# Nanobody substitutions against a Reichenbachiella SPFH domain-containing protein

Target, an SPFH domain-containing protein from Reichenbachiella sp. (possibly a single domain): MQRITIQEGTIGLVFRNGEFSRTISEGTYWIFPFETVVQFEKDNRVGAHPVSDAWVQKRIQAVHQSLLSK

Starting nanobody: QVQLQESGGGLVQAGGSLRLSCAASGHTSNIDEVGWFRQAPGKEREFVGAIEWRGGGTSYADSVKDRFTISRDNAKNTVYLEMNNLKPEDTAVYYCAAIVVTRISPNYATFRLYWGQGTQVTVSS

Folding the sequences together gives this model.
């Protein structure tokens, strides 16, 4: 298990077994070895909502897969 | 920290061609992908296309497929948008954006998005 801290003004996307599981906000969390976290800024302005842009979401998924394979 | 600067915009007649540049500076080794977007007056910003920083893979919106080409010059940290057979509906401010990924640990990464200032492209009929 790994302890991570999500900083104020950011959010974390948690993935389990290659699928999106949950969003985590500011705080300290324990992450299981089968979980992956991608953190980004809440106010990152790509369209109306940063995580809703298809391009950004596709790259978040690709980053998640890169973490698993390395 | 990544900074992006677009250039190459201007006025062109319909059917013409134009090449935009997006020069990246700063910590460019962490760039994952560079995308091109455009925004016409009164419209929402729309995706045009993107190129993977390392692998060179490209993708395009259907509206520009076969007319626009994205390429990268590794030596100059510059991404290009070559626009051919331009139409009046391509008139917009064009922005480049860089996705920067920093790996903190084997299962934890941060994701940052940086935008350029934009360059105006005007296509007259």
């Amino acid at each position: 298990m790994q302890r991570i801290t999500i900083q104020e003004g950011t959010i974390g996307l948690v993935f389990r077994n290659g699928e999106f599981s949950r969003t985590i906000s500011e705080g300290t969390y324990w992450i299981f070895p089968f979980e992956t976290v991608v953190q980004f800024e809440k106010d990152n302005r790509v369209g109306a909502h940063p995580v809703s842009d298809a391009w950004v979401q596709k790259r978040i998924q690709a980053v998640h897969q890169s973490l698993l394979s390395k | 920290q990544v900074q992006l600067q677009e250039s190459g915009g201007g006025l062109v007649q319909a059917g013409g061609s134009l090449r935009l540049s997006c020069a990246a500076s700063g910590h460019t080794s962490n760039i994952d992908e560079v995308g091109w977007f455009r925004q016409a007056p009164g419209k929402e910003r729309e995706f045009v296309g993107a190129i993977e920083w390392r692998g060179g893979g490209t993708s395009y919106a259907d509206s520009v497929k076969d007319r626009f080409t994205i390429s990268r010059d590794n030596a100059k940290n510059t991404v290009y948008l070559e626009m051919n057979n331009l139409k009046p509906e391509d008139t917009a401010v064009y922005y480049c954006a860089a996705i920067v990924v920093t790996r903190i640990s084997p299962n934890y990464a941060t994701f940052r998005l940086y935008w350029g200032q934009g360059t105006q492209v005007t296509v007259s009929s």

The site has two parts. The binder's CDR3 pairs with the target strand at Val37 and Gln39, near Gln2 and Ile4, while CDR and framework side chains surround a target helix at Trp55 and Arg59.

All structures and binding outcomes here are computed, not measured. Numbering is sequential along each chain rather than by an antibody scheme. Substitutions are always in the binder, and each variant is compared with the working design, the best so far.

## Gly35→Arg/Ser105→His

This variant is predicted to bind less tightly than the starting design. Originally, Gly35 grazes target Trp55 and Ser105 hydrogen-bonds to target Gln2. The variant cannot be placed reliably on the target, so contacts offer no explanation.

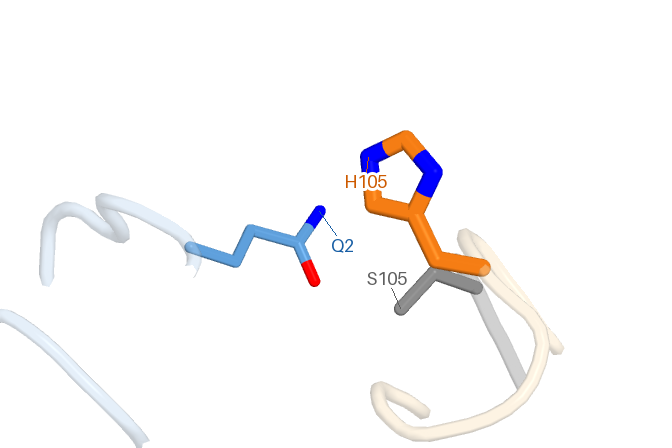
Ser105→His beside target Gln2, with the old side chain gray, the new one orange and target residues blue. Here and below, any dashes link polar atoms that lie close in one sampled model; the discussion ignores those that don't recur across predictions.

## Asn107→Gly/Phe111→Val

These substitutions favor binding in the model and become the working design. Gly107 keeps the backbone pairing with target Val37 but drops a hydrogen bond to target Glu35. Val111 retains target Phe40 and Ile60 while trading Val56 and Arg59 for Val38 and Val63. Binder Ile99 now reaches target Val56, and binder Pro106 bonds through its backbone to target Gln2. Valine may fit better between strand and helix, though neither substitution is tested alone.

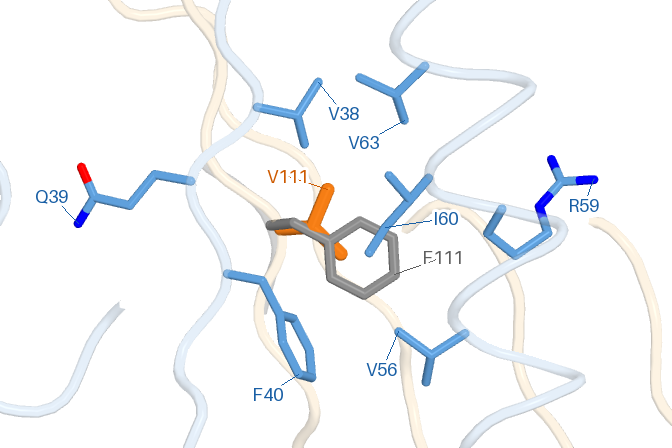
Phe111→Val among target Val38, Phe40, Val56, Arg59, Ile60 and Val63.

## Arg103→Leu/Thr110→Ser

The predicted interaction is essentially unaffected, and the working design stays. Leu103 gives up arginine's hydrogen bond to target Ser66 and only brushes target Leu67, while Ser110 loosens threonine's contact with target Gln39. Neither original contact seems essential.

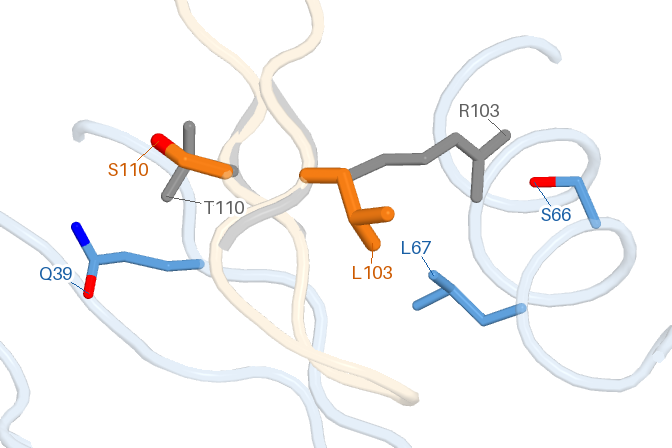
Arg103→Leu/Thr110→Ser with target Gln39, Ser66 and Leu67.

## Gly35→Trp/Arg112→Asn

This binder underperforms the working design in the prediction and is dropped. Trp35 reaches target Val56, Arg59 and Ile60, but the pose shifts: binder Asp32 loses its salt bridge to target Arg59, and binder Glu33 leaves target Trp55. Asn112 lacks even arginine's faint contact with target Glu41. Bulk in place of glycine probably displaces the helix.

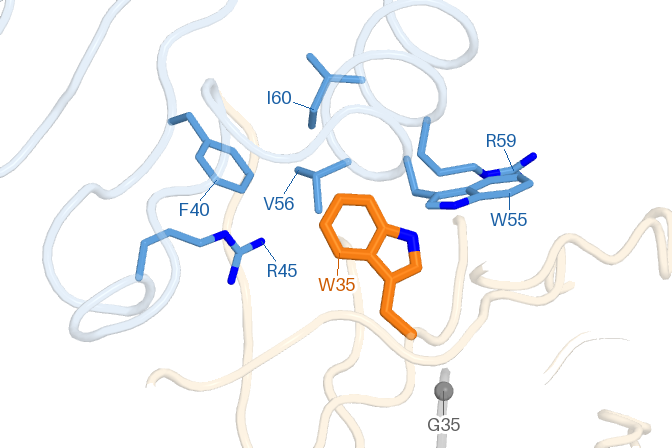
Gly35→Trp near target Trp55, Val56, Arg59 and Ile60.

## Glu33→Asp/Tyr114→Thr

With these substitutions, the modelled binding is about as tight, and neither is kept. Asp33 preserves glutamate's hydrogen bond to target Trp55 and salt bridge to target Arg59, so the shorter acid seems sufficient. Neither residue at 114 engages the target consistently.

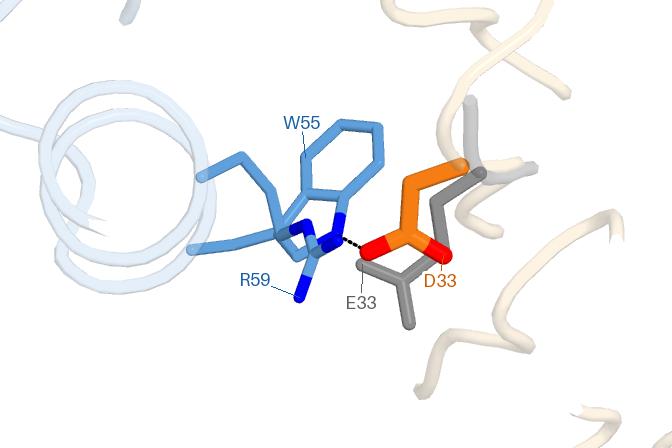
Glu33→Asp beside target Trp55 and Arg59.

## Arg103→Ser/Tyr108→Arg

This variant is predicted to bind far less tightly and is discarded. Ser103 loses the bond to target Ser66. Arg108 keeps target Ile4 but forfeits tyrosine's contact with Val37 and hydrogen bonds to Thr5 and Gln39. Binder Ser105 and Pro106 also release target Gln2. Since leucine was tolerated at 103, the likelier cause is a charge replacing the ring on a hydrophobic patch.

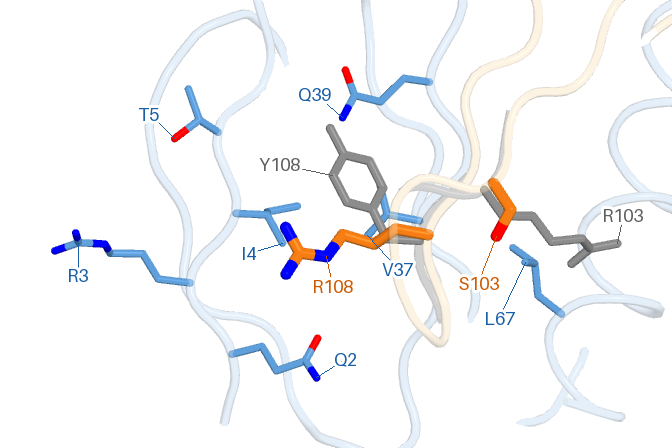
Arg103→Ser/Tyr108→Arg with target Gln2, Ile4, Thr5, Val37 and Gln39.

## Asp32→Glu/Glu33→Lys

These CDR1 substitutions strongly disfavor predicted binding and are not kept. Both salt bridges to target Arg59 disappear, as does the hydrogen bond to target Trp55, and neither new residue finds a stable partner. Lysine plausibly repels the arginine, although the longer acid at 32 may contribute.

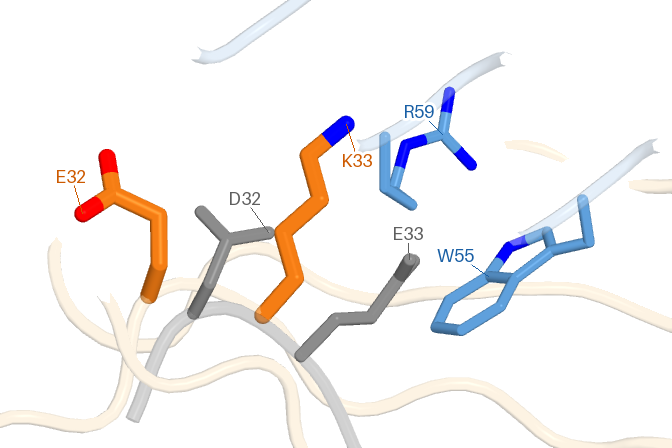
Asp32→Glu/Glu33→Lys near target Trp55 and Arg59.

## Ala97→Val/Pro106→Leu

The computed interaction suffers, so the working design stands. Val97, though larger, makes less contact with target Trp55 than alanine. Leu106 keeps the backbone bond to target Gln2, but other CDR3 contacts with target Val56, Ile60 and Ser66 lapse. Losing proline's rigidity may unsettle the loop.

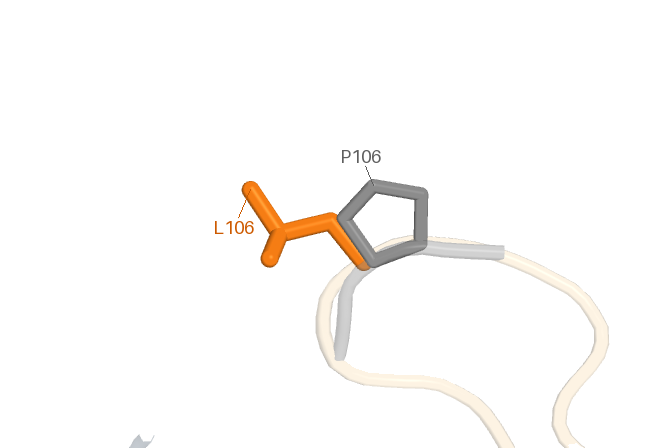
Pro106→Leu, with no target residue near enough to be drawn.

## Tyr108→Phe/Arg112→Lys

This binder is predicted to outbind the working design and replaces it. Phe108 sheds tyrosine's hydrogen bonds to target Thr5 and Gln39 but lies against target Ile4, Ile6, Val37 and Gln39, suggesting that the ring matters more than the hydroxyl. Lys112 forms a salt bridge with target Glu41, which arginine was only skimming. Either could account for the gain.

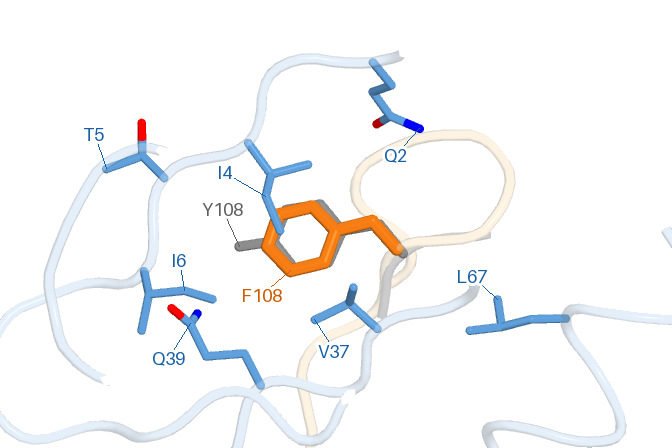
Tyr108→Phe against target Ile4, Thr5, Ile6, Val37 and Gln39.

## Asp32→Gly/Leu113→Ile

With this pair, the binder appears weaker in the model and is set aside. Gly32 cannot form aspartate's salt bridge with target Arg59. Ile113 leaves target Trp55 for Phe40 and Val56, and binder Phe47 and Ala50 lose the tryptophan too. The enclosure around that ring seems to open.

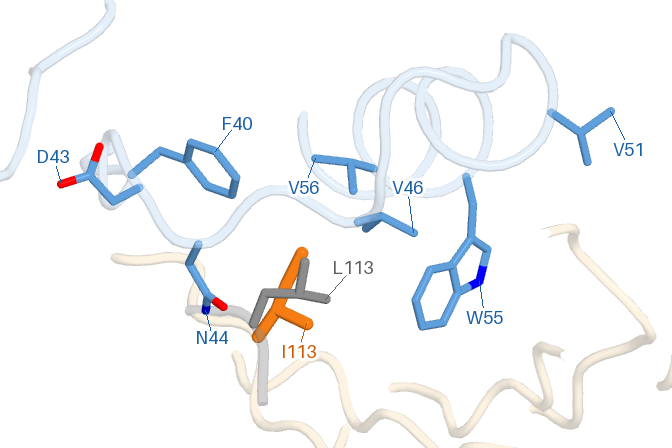
Leu113→Ile near target Phe40, Trp55 and Val56.

## Phe108→Trp/Val111→Phe

This variant is expected to bind much less tightly and is rejected. Trp108 hydrogen-bonds to target Gln39 but loses Ile6. Phe111 trades target Phe40 and Val63 for Val56, Arg59 and Ile60, and binder Ile99 is parted from target Val56. This largely undoes the earlier repacking at 111, although either larger ring could be responsible.

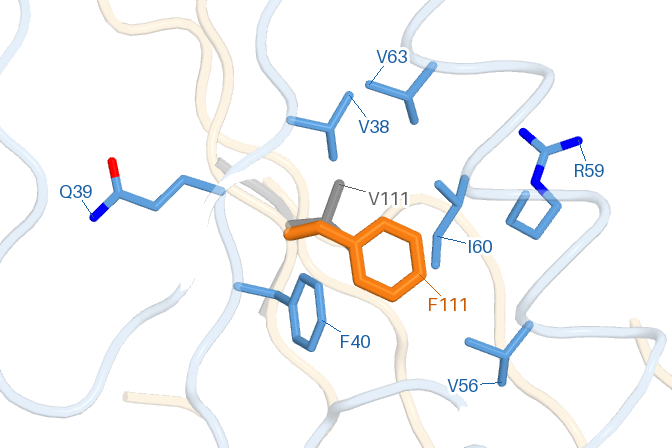
Val111→Phe among target Val38, Phe40, Val56, Arg59, Ile60 and Val63.

## Gly35→Tyr/Leu113→Asn

These substitutions disfavor modelled binding and are not carried forward. Tyr35 contacts target Trp55 and hydrogen-bonds to target Arg59, but binder Asp32 loses its salt bridge and binder Glu33 its hold on the tryptophan, just as with Trp35. Polar Asn113 also abandons target Trp55. The new contacts apparently cannot replace the old.

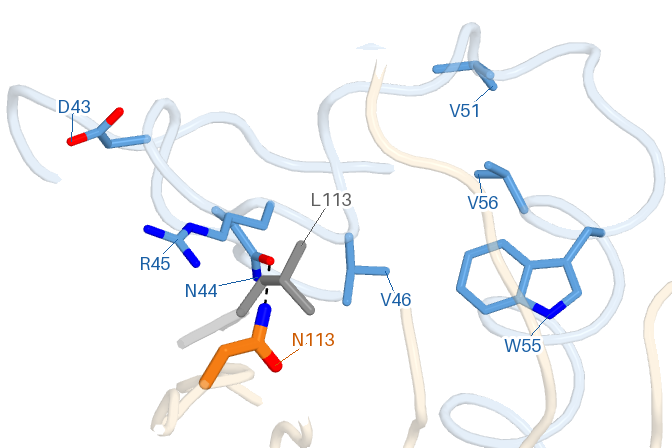
Leu113→Asn near target Val46, Trp55 and Val56.

## Pro106→Ser/Val111→Trp

The predicted interaction suffers greatly, leaving the working design in place. Ser106 retains the backbone bond to target Gln2. Trp111 adds target Pro50, Val56 and Ile60 to valine's contacts, yet binder Ile99 loses target Val56, as with Phe111. Crowding is a plausible cause, as is a more flexible loop without proline.

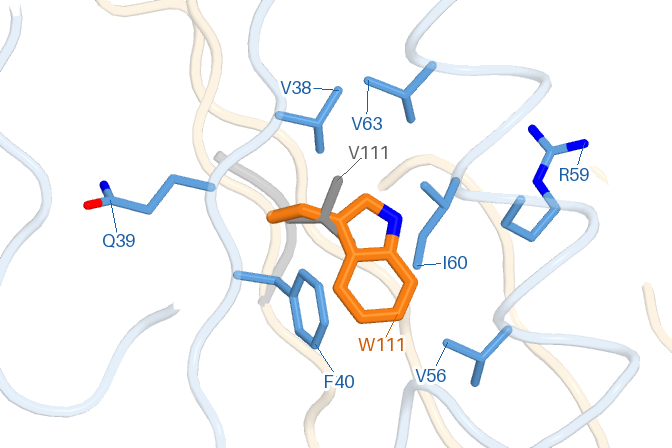
Val111→Trp among target Val38, Phe40, Val56, Ile60 and Val63.

## Glu33→Asp/Val101→Thr

This binder outbinds the working design in the model and takes its place. Asp33 keeps the salt bridge to target Arg59 and contact with target Trp55, though not the hydrogen bond. Thr101 touches target Val63 as valine did, and binder Asp32 now rests against target Arg59. The contacts do not clearly explain the gain. Asp33 appeared earlier in a neutral variant, which hints at Thr101 without isolating it.

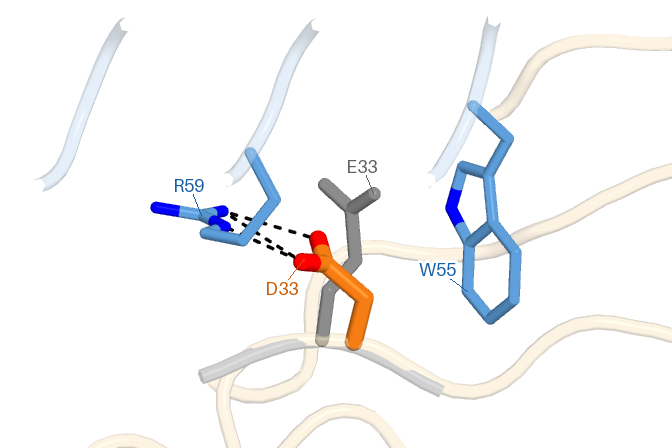
Glu33→Asp alongside target Trp55 and Arg59.

## Val34→Leu/Ile104→Gln

With these substitutions, predicted binding is about the same, and the working design stays. Leu34, like valine, only grazes target Trp55, while Gln104 brushes target Gln39 where isoleucine had no lasting partner. Both positions seem peripheral, although binder Leu113 slips off the tryptophan.

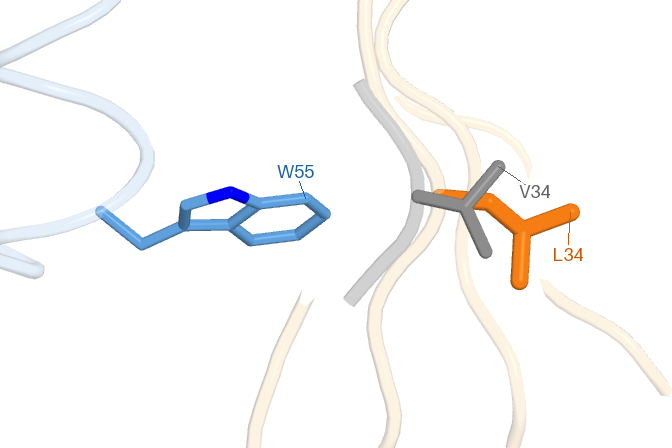
Val34→Leu near target Trp55.

## Asp32→Gln/Leu113→His

This variant is predicted to bind far less tightly and is not kept. Uncharged Gln32 scarcely meets target Arg59, against which aspartate rested. His113 leaves target Trp55 for glancing contacts with Glu41 and Asp43, and binder Val111 loses target Val38. Both substitutions plausibly loosen the grip on the helix.

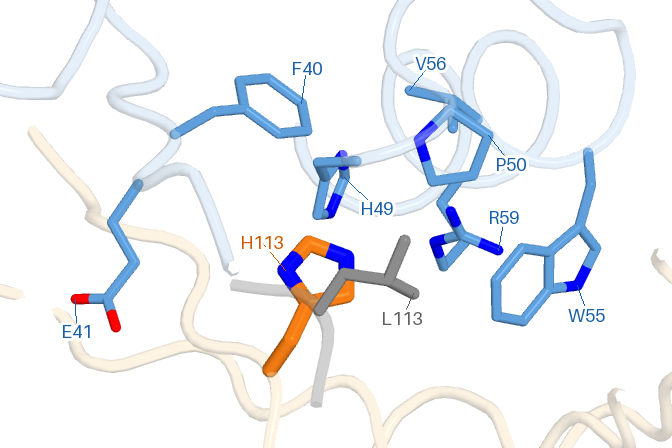
Asp32→Gln/Leu113→His, shown at position 113 with target Glu41, Trp55 and Val56.

## The resulting design

The best design overall carries Glu33→Asp/Val101→Thr/Asn107→Gly/Tyr108→Phe/Phe111→Val/Arg112→Lys. It is predicted to bind far better than the start, with moderate confidence in the modelled interface.

Its sequence: QVQLQESGGGLVQAGGSLRLSCAASGHTSNIDDVGWFRQAPGKEREFVGAIEWRGGGTSYADSVKDRFTISRDNAKNTVYLEMNNLKPEDTAVYYCAAIVTTRISPGFATVKLYWGQGTQVTVSS

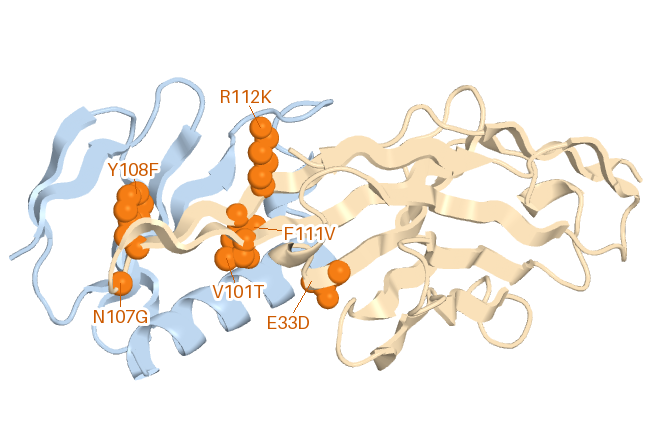
The final complex, with the target pale blue, the binder pale orange and side chains that differ from the start as orange spheres.

## What the target wants

At the helix, the predictions favor enclosing target Trp55 with binder Phe37, Phe47, Ala50, Ala97, Ile99 and Leu113, while aspartates at binder 32 and 33 face target Arg59. At the strand, they favor backbone pairing from binder 107, 109 and 111 to target Val37 and Gln39. Binder Phe108 suits the hydrophobic patch at target Ile4 and Ile6, compact Val111 fits between strand and helix, and Lys112 complements target Glu41. The best design also has glycine at 107 and threonine at 101.

Predicted binding falls in variants with bulk at binder 35, lysine at 33, arginine or tryptophan at 108, an aromatic ring at 111, or replacements for Asp32, Pro106 or Leu113. Because every substitution came in a pair, these are inferred preferences. Overall, the predictions favor modestly sized side chains that preserve the fit around target Trp55 and Arg59 over larger ones that add contacts but displace their neighbors.